# Designing a minibinder for the regulator of nucleoside diphosphate kinase

The target is the regulator of nucleoside diphosphate kinase from *Magnetospirillum*.

Target sequence: MRSDASLPPIIVSREDAERLWALCGLLWETVPKIAAFLEEELDRADTVACADLAADIVRMGSSVRFRDEATGIPAQATLVYPGQEDADRHLVSVLSPVGAALLGLRPGQSINFKLANGRMRRLTVLAVKNPPENGRVFRAA

Starting binder, the first baseline: SEEFEEIMKLFKKVLRFAVKNNDHEAFQKFLMLFVDFLDKGGAKNKEIRKKMRKALEELLEKFKEEEAKQ

Predicted structure:
């Protein structure tokens, strides 16, 4: 959980924020710990229009290479909405501790987060590849 | 909108049913359905909301029937 007040604010697109807030509202009665964690992330976020979101900021759909500082081992995750998870494709839910921690970060940023068992972990974002956000991406290539 | 909030209430009901029965597979399926609903424009498209409402209401009726048999 990223409840440490010393953490930098994250940046989230308005579109992602709207969907994630809807998920929070949906989950409050059934899985309140998950909903509270995500709500805390969204409350701290700077919400910007999708067009204003810098290309290197982790967003829904981003493929992220990161390092678990406890092991030093690089790992990869593609950030997805719940129900789309697939370990073989490295698709990681935004509701997971790792997925929630990655949202809104940039390469070079690190964050402490809490696993379900209460242990504190730290990860560092190494690289971000975002999905195509507009026609300019696949036209300009 | 008022229609969107009614759909949210229905989604909450199906999720509560999955939790009550400790049915993790059903819980994940309902989350997938919710995400798909949003992805197809359910927050903004009245026709999508009407179809989802009907589907959720039918599902809840089936849950009530299953509970009555048990």
């Amino acid at each position: 959980m990223r409840s440490d007040a010393s953490l930098p604010p994250i940046i989230v697109s308005r579109e992602d924020a709207e969907r994630l807030w809807a998920l929070c509202g949906l989950l409050w009665e059934t899985v309140p710990k998950i909903a509270a964690f995500l709500e805390e992330e969204l409350d701290r976020a700077d919400t910007v229009a999708c067009a204003d979101l810098a290309a290197d900021i982790v967003r829904m759909g981003s493929s992220v290479r990161f390092r678990d500082e406890a092991t030093g081992i690089p790992a990869q995750a593609t950030l997805v909405y719940p129900g789309q998870e697939d370990a073989d494709r490295h698709l990681v839910s935004v509701l997971s501790p790792v997925g929630a921690a990655l949202l809104g970060l940039r390469p070079g940023q690190s964050i402490n987060f809490k696993l379900a068992n209460g242990r504190m972990r730290r990860l560092t974002v190494l690289a971000v590849k975002n999905p195509p956000e507009n026609g300019r991406v696949f036209r300009a290539a | 909108s008022e229609e969107f909030e009614e759909i949210m209430k229905l989604f909450k009901k199906v999720l509560r049913f999955a939790v009550k029965n400790n049915d993790h597979e059903a819980f994940q399926k309902f989350l997938m359905l919710f995400v798909d609903f949003l992805d197809k424009g359910g927050a903004k498209n009245k026709e999508i909301r009407k179809k989802m409402r009907k589907a959720l209401e039918e599902l809840l009726e089936k849950f009530k029937e299953e509970e009555a048999k048990q």

All structures and binding effects described here are computed predictions, not measurements.

## Candidate 1

Binder Gln28 grazes target Gly83 and Glu85, while binder Lys29 and Lys62 make no lasting contact. Are Gln28Gly, Lys29Ala and Lys62Ala together expected to increase affinity?

Result: No, a large decrease is expected. The candidate cannot be placed reliably on the target, and the slight original contacts do not explain why.

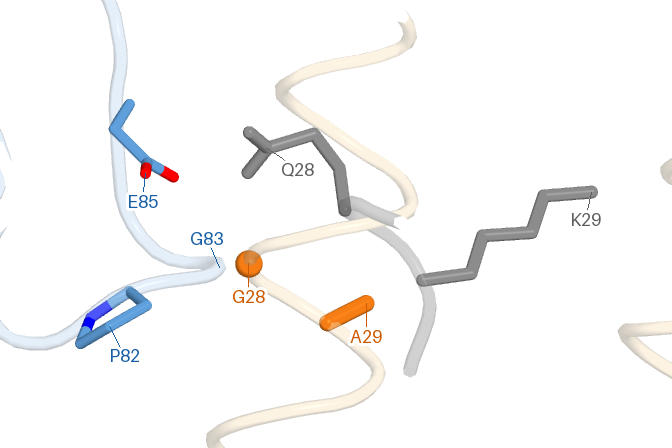
Gln28Gly and Lys29Ala near target Pro82, Gly83 and Glu85, with old side chains gray, new ones orange and target residues blue. Each close-up shows one of several predicted models, with close polar atoms joined by dashes; the text goes by what most predictions agree on, which may be fewer bonds.

## Candidate 2

In the binder's first helix, Lys12 rests against target Leu26, and Glu2 has no regular partner. Is the Glu2Lys, Lys12Gln variant predicted to bind more strongly?

Result: No, it is predicted to bind more weakly. No dependable complex emerges, and neither mutation can be blamed alone.

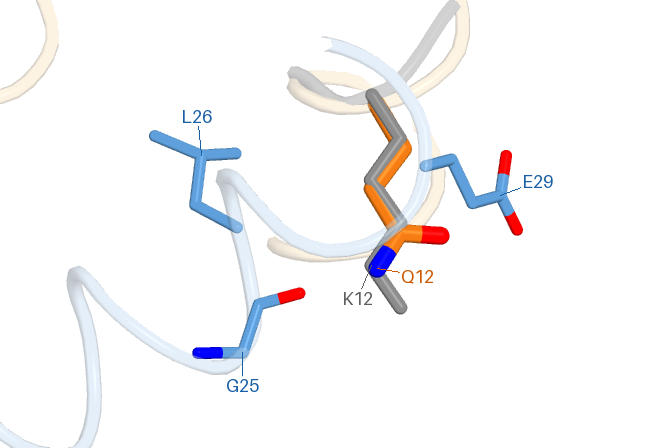
Lys12Gln, overlaid on the baseline pose, near target Gly25, Leu26 and Glu29.

## Candidate 3

Binder Lys12 contacts target Leu26, and Met32, in the binder's second helix, lies against target Gly83. Binder loop residue Ala43 makes no lasting contact. Are Lys12Gln, Met32Gly and Ala43Arg predicted to make binding less effective?

Result: No, modelled binding is more effective, and this becomes the baseline. Gln12 still meets target Leu26, Gly32 skims target Pro82 and Gly83, and Arg43 brushes target Ala22. Removing methionine's bulk may ease the fit against the target loop, though no mutation is isolated.

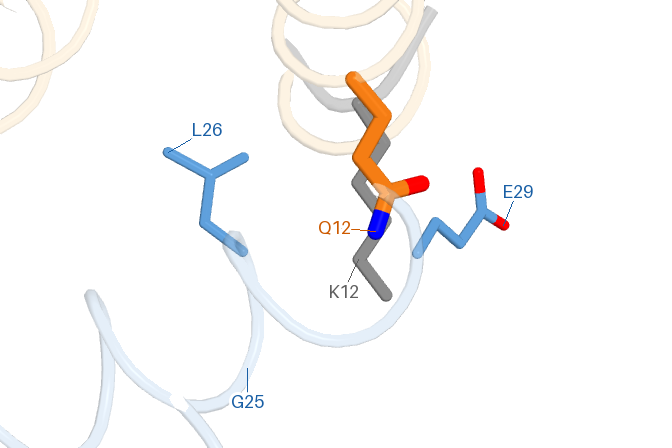
Lys12Gln beside target Gly25, Leu26 and Glu29.

## Candidate 4

Binder Phe27, in the second helix, sits against target Leu27, Thr30 and Val31, while binder Arg43 brushes target Ala22. Do Phe27Trp and Arg43Val help or harm predicted binding?

Result: They harm it. Trp27 contacts target Ile34 instead, Val43 disengages, and binder Leu15 gains target Leu27 and Thr30. The larger indole may not fit where phenylalanine sits.

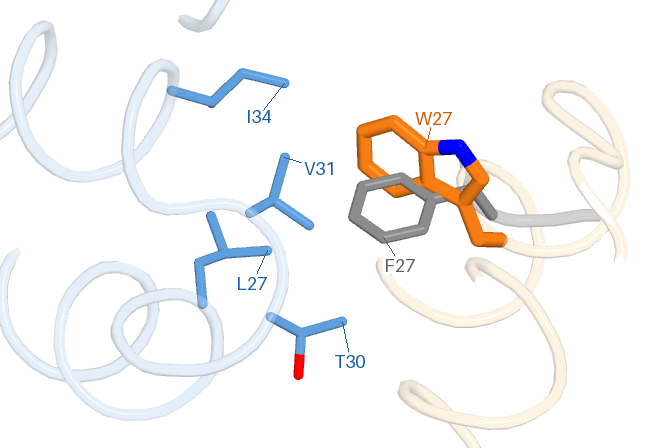
Phe27Trp with target Leu27, Thr30, Val31 and Ile34.

## Candidate 5

Binder Leu15 touches target Leu26, binder Phe34 covers target Ala22, Leu23 and Leu26, and binder Asp39 forms a salt bridge with target Arg19. Compared with the baseline, do Leu15Tyr, Phe34Met and Asp39Ile improve modelled binding?

Result: No, it declines sharply, leaving no trustworthy pose. Isoleucine cannot keep the salt bridge, and reshaping the hydrophobic face probably adds to the cost.

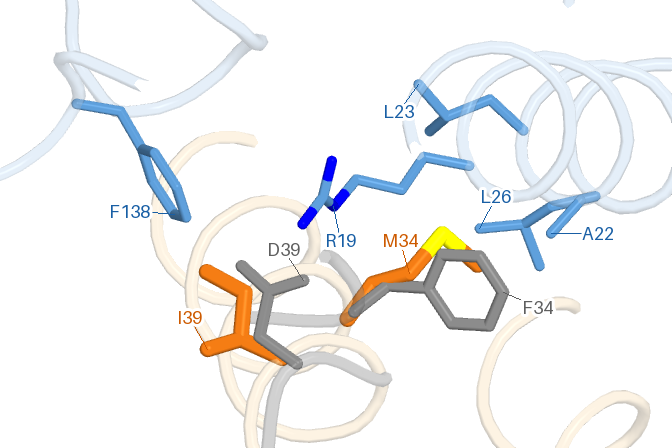
Phe34Met and Asp39Ile, overlaid on the baseline pose, near target Arg19, Ala22, Leu23 and Leu26.

## Candidate 6

Binder Gln12 leans on target Leu26, and one turn along, Arg16 forms a salt bridge with target Glu29. Are Gln12Gly and Arg16Asn expected to increase affinity?

Result: No, a decrease is expected. Gly12 scarcely reaches target Leu26, while Asn16 hydrogen-bonds to target Glu29 and touches target Thr30. These new contacts probably fail to repay the lost charge pairing and packing.

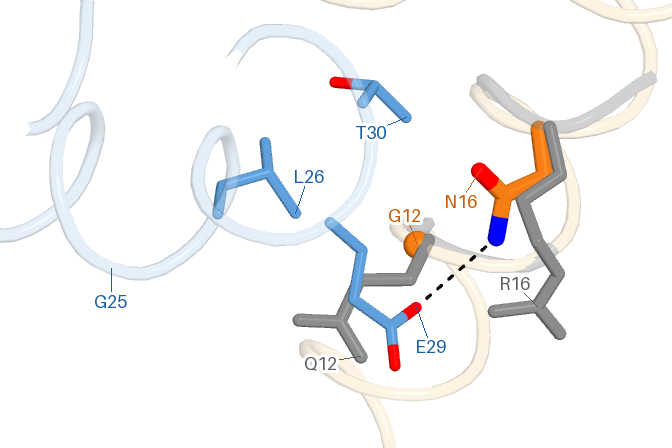
Arg16Asn and Gln12Gly with target Gly25, Leu26, Glu29 and Thr30.

## Candidate 7

Binder Leu31 contacts target Leu27 and Pro82, and binder Phe34 spans target Ala22, Leu23 and Leu26. Is the Leu31Met, Phe34Ile variant predicted to bind more strongly?

Result: No, predicted binding is much weaker. Met31 keeps leucine's partners, but Ile34 retains only target Leu26. Binder Leu38 settles against target Ala22, and binder Phe27 loses target Thr30. The smaller, branched isoleucine seems unable to replace the broad aromatic ring.

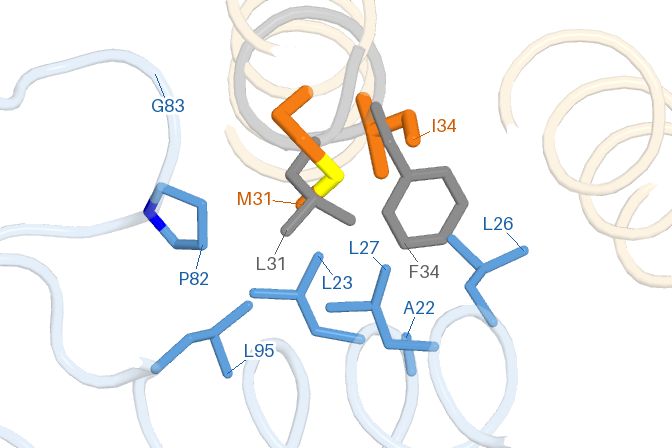
Leu31Met and Phe34Ile with target Ala22, Leu23, Leu26, Leu27 and Pro82.

## Candidate 8

Binder Gly32 skims target Pro82 and Gly83, and binder Leu38 just reaches target Ala22. Do Gly32Lys and Leu38Ile render modelled binding less effective?

Result: Yes, less effective. Lys32 lies against target Gly83 and Ile38 against target Ala22, but binder Phe27 loses target Thr30. Bulk beside the target loop may shift the helix, so closer local contact need not help.

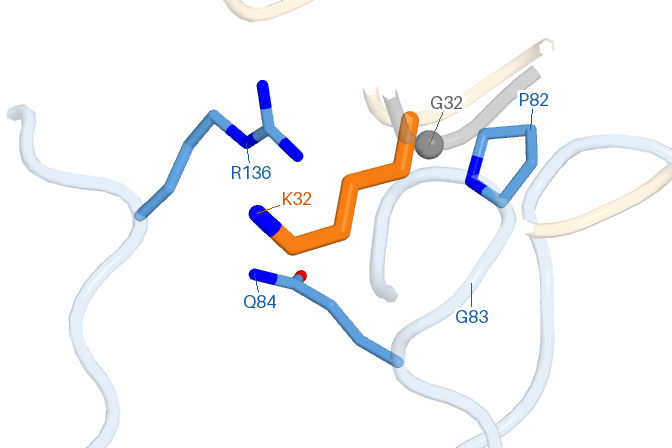
Gly32Lys near target Pro82, Gly83, Gln84 and Arg136.

## Candidate 9

Binder Gln12 touches target Leu26, binder Gln28 grazes target Pro82, Gly83, Glu85 and Ser93, and binder Leu31 meets target Leu27 and Pro82. Do Gln12Tyr, Gln28Phe and Leu31Tyr help or harm predicted binding?

Result: They harm it greatly, and no reliable complex results. The added aromatic rings may crowd the interface, particularly around target Pro82.

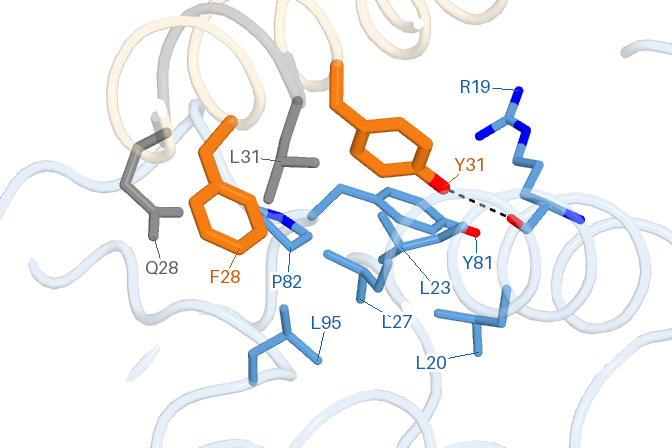
Leu31Tyr and Gln28Phe with target Leu23, Leu27, Tyr81 and Pro82.

## Candidate 10

Binder Gln12 and Phe34 share target Leu26, with the ring also covering target Ala22 and Leu23. Binder Gly32 skims target Pro82 and Gly83. Against the baseline, do Gln12Phe, Gly32Ser and Phe34Ala improve computed binding?

Result: No, it declines steeply, and the binder's placement becomes uncertain. Losing the Phe34 ring is a plausible cause, although the other mutations may contribute.

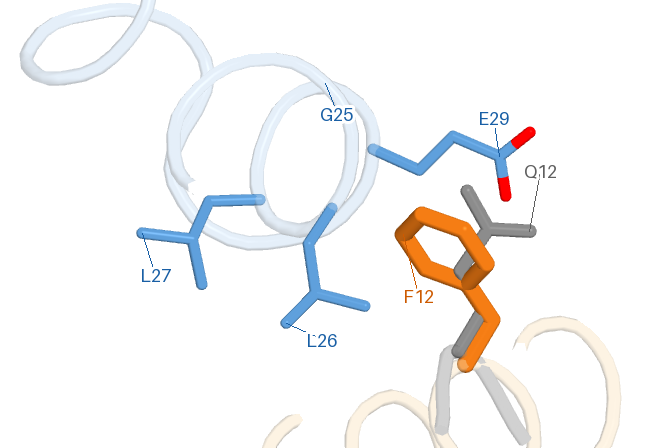
Gln12Phe with target Gly25, Leu26, Leu27 and Glu29.

## Candidate 11

Binder Met8 touches target Leu26, binder Arg16 pairs with target Glu29, and binder Leu31 meets target Leu27 and Pro82. Are Met8Glu, Arg16Pro and Leu31Ile expected to increase affinity?

Result: No, a large decrease is expected. Glu8 disengages, Pro16 trades the salt bridge for contact with target Thr30, and Ile31 adds target Leu23. Nearby packing shifts, with binder Phe27 leaving target Thr30 and Val31 for Ile34. Proline probably distorts the first helix, and glutamate is a poor partner for leucine.

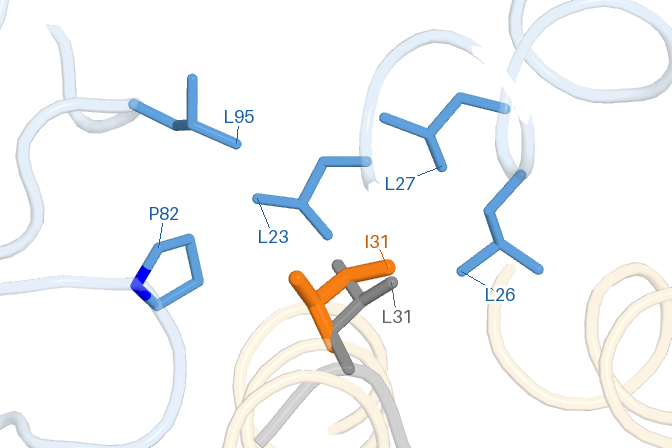
Leu31Ile among target Leu23, Leu26, Leu27, Pro82 and Leu95.

## Candidate 12

Binder Lys13 has no regular partner, binder Gln28 grazes the target loop around Gly83, and binder Leu31 meets target Leu27 and Pro82. Is the Lys13Glu, Gln28Gly, Leu31Ala variant predicted to bind more strongly?

Result: Yes, predicted binding is stronger, and this becomes the baseline. Gly28 forms a backbone-to-backbone hydrogen bond with target Gly83, Ala31 keeps target Pro82, and Glu13 stays unengaged. Binder Val19 and Phe27 lose their packing against target Thr30. Smaller side chains may let the helix approach the loop. Gln28Gly also appears in the unsuccessful first candidate, so any benefit may depend on accompanying residues.

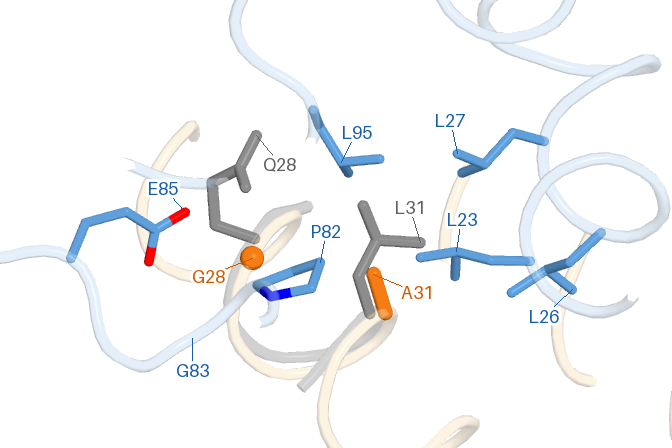
Leu31Ala and Gln28Gly with target Leu27, Pro82, Gly83 and Glu85.

## Candidate 13

Binder Ala31 rests on target Pro82, and binder Arg43 brushes target Ala22. Are Ala31Arg and Arg43Ile predicted to make binding less effective?

Result: Yes, far less effective, with no dependable pose. A long, charged arginine probably cannot fit the close, nonpolar site beside target Pro82.

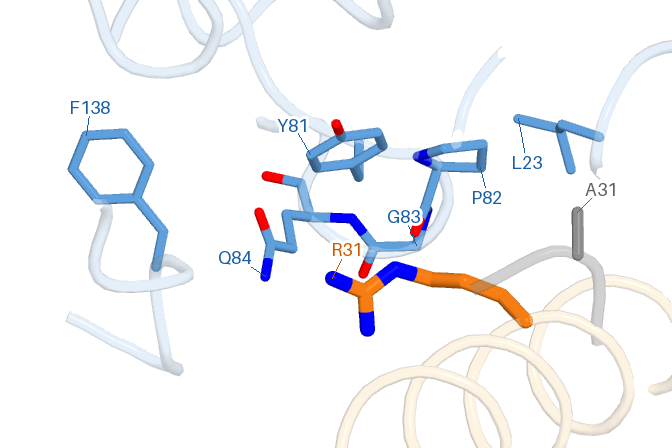
Ala31Arg, overlaid on the baseline pose, near target Leu23, Tyr81, Pro82 and Gly83.

## Candidate 14

Binder Ala31 touches target Pro82, binder Phe34 covers target Ala22, Leu23 and Leu26, and binder Leu38 grazes target Ala22. Do Ala31Asp, Phe34Met and Leu38Tyr help or harm modelled binding?

Result: They harm it severely, and the binder finds no convincing position. Burying aspartate's charge and removing the Phe34 ring are both plausible costs.

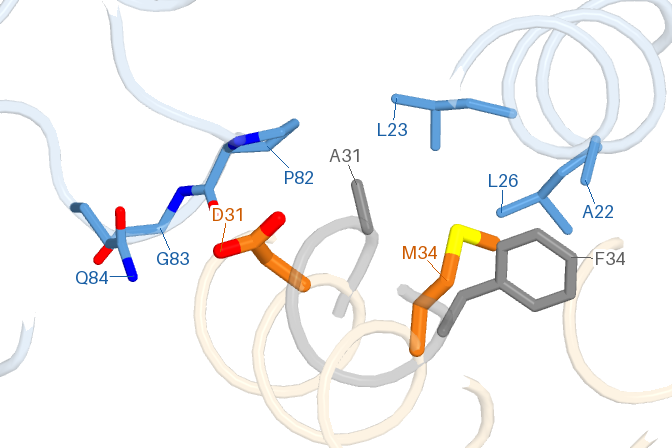
Ala31Asp and Phe34Met, overlaid on the baseline pose, near target Ala22, Leu23, Leu26 and Pro82.

## Candidate 15

Binder Lys29 lightly touches target Gly83, while binder Phe34 spans target Ala22, Leu23 and Leu26. Relative to the baseline, do Lys29Gln and Phe34Pro improve predicted binding?

Result: No, it declines greatly. Gln29 disengages and Pro34 keeps only target Leu26, which binder Met8 and Phe11 no longer pack against. Binder Gly28 loses its hydrogen bond. Binder Val19 regains target Thr30 and binder Arg43 pairs with target Glu18, but neither compensates. Besides removing the ring, proline likely bends the helix.

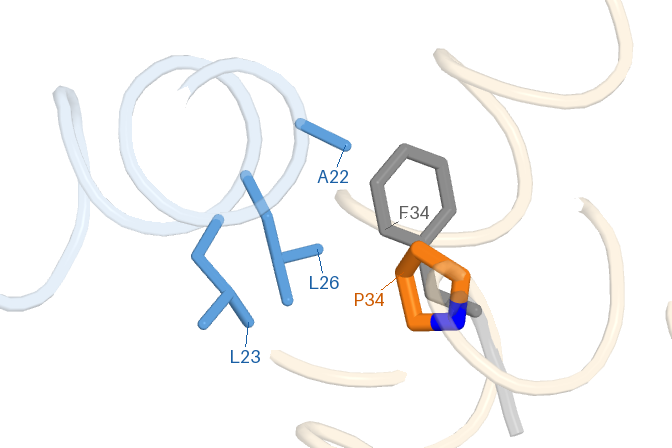
Phe34Pro with target Ala22, Leu23 and Leu26.

## Candidate 16

Binder Val19, late in the first helix, just reaches target Thr30 and Val31. Binder His24, early in the second, makes no lasting contact. Are Val19Lys and His24Glu expected to increase affinity?

Result: Yes, an increase is expected, and both are kept. Lys19 rests against target Thr30, binder Phe27 regains that same partner, and Glu24 stays unengaged. Lysine's longer reach may help, and glutamate may stabilize the start of its helix, but their effects cannot be separated.

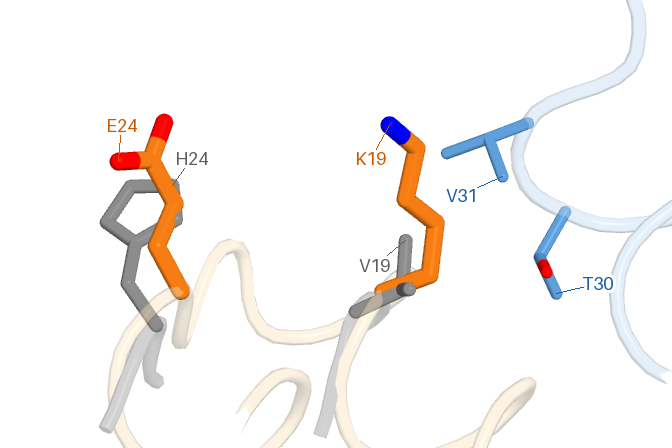
Val19Lys and His24Glu with target Thr30 and Val31.

## What this target wants

Candidate 16 is the best design, with far better predicted binding than the start. It carries Lys12Gln, Lys13Glu, Val19Lys, His24Glu, Gln28Gly, Leu31Ala, Met32Gly and Ala43Arg.

Final sequence: SEEFEEIMKLFQEVLRFAKKNNDEEAFGKFAGLFVDFLDKGGRKNKEIRKKMRKALEELLEKFKEEEAKQ

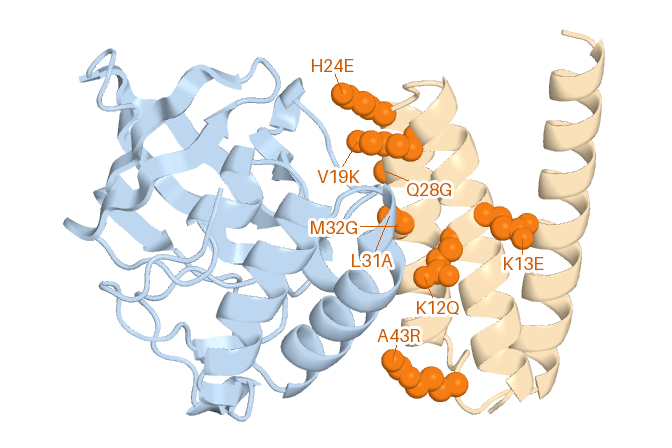
The final complex, with the target pale blue, the binder pale orange and side chains that differ from the start as orange spheres.

The predictions favor a hydrophobic cluster of binder Met8, Phe11, Leu15 and Phe34 around target Leu26. Phe34 also covers target Ala22 and Leu23, and every candidate replacing it fares far worse. Binder Phe27 extends this face over target Leu27, Thr30 and Val31, and binder Val35 over target Arg19, Leu23 and Tyr81.

Opposite target Pro82 and Gly83, they favor small binder residues: Gly28, Ala31 and Gly32. At the edges, they favor salt bridges from binder Arg16 to target Glu29 and binder Asp39 to target Arg19, with binder Gln12 hydrogen-bonding to the target's Gly25 backbone and binder Lys19 reaching target Thr30.

Because mutations come in groups, single-position lessons remain inferences. Still, the predictions argue against charge or aromatic bulk at binder position 31, long side chains at 32, tryptophan at 27, broken salt bridges and proline in either contacting helix.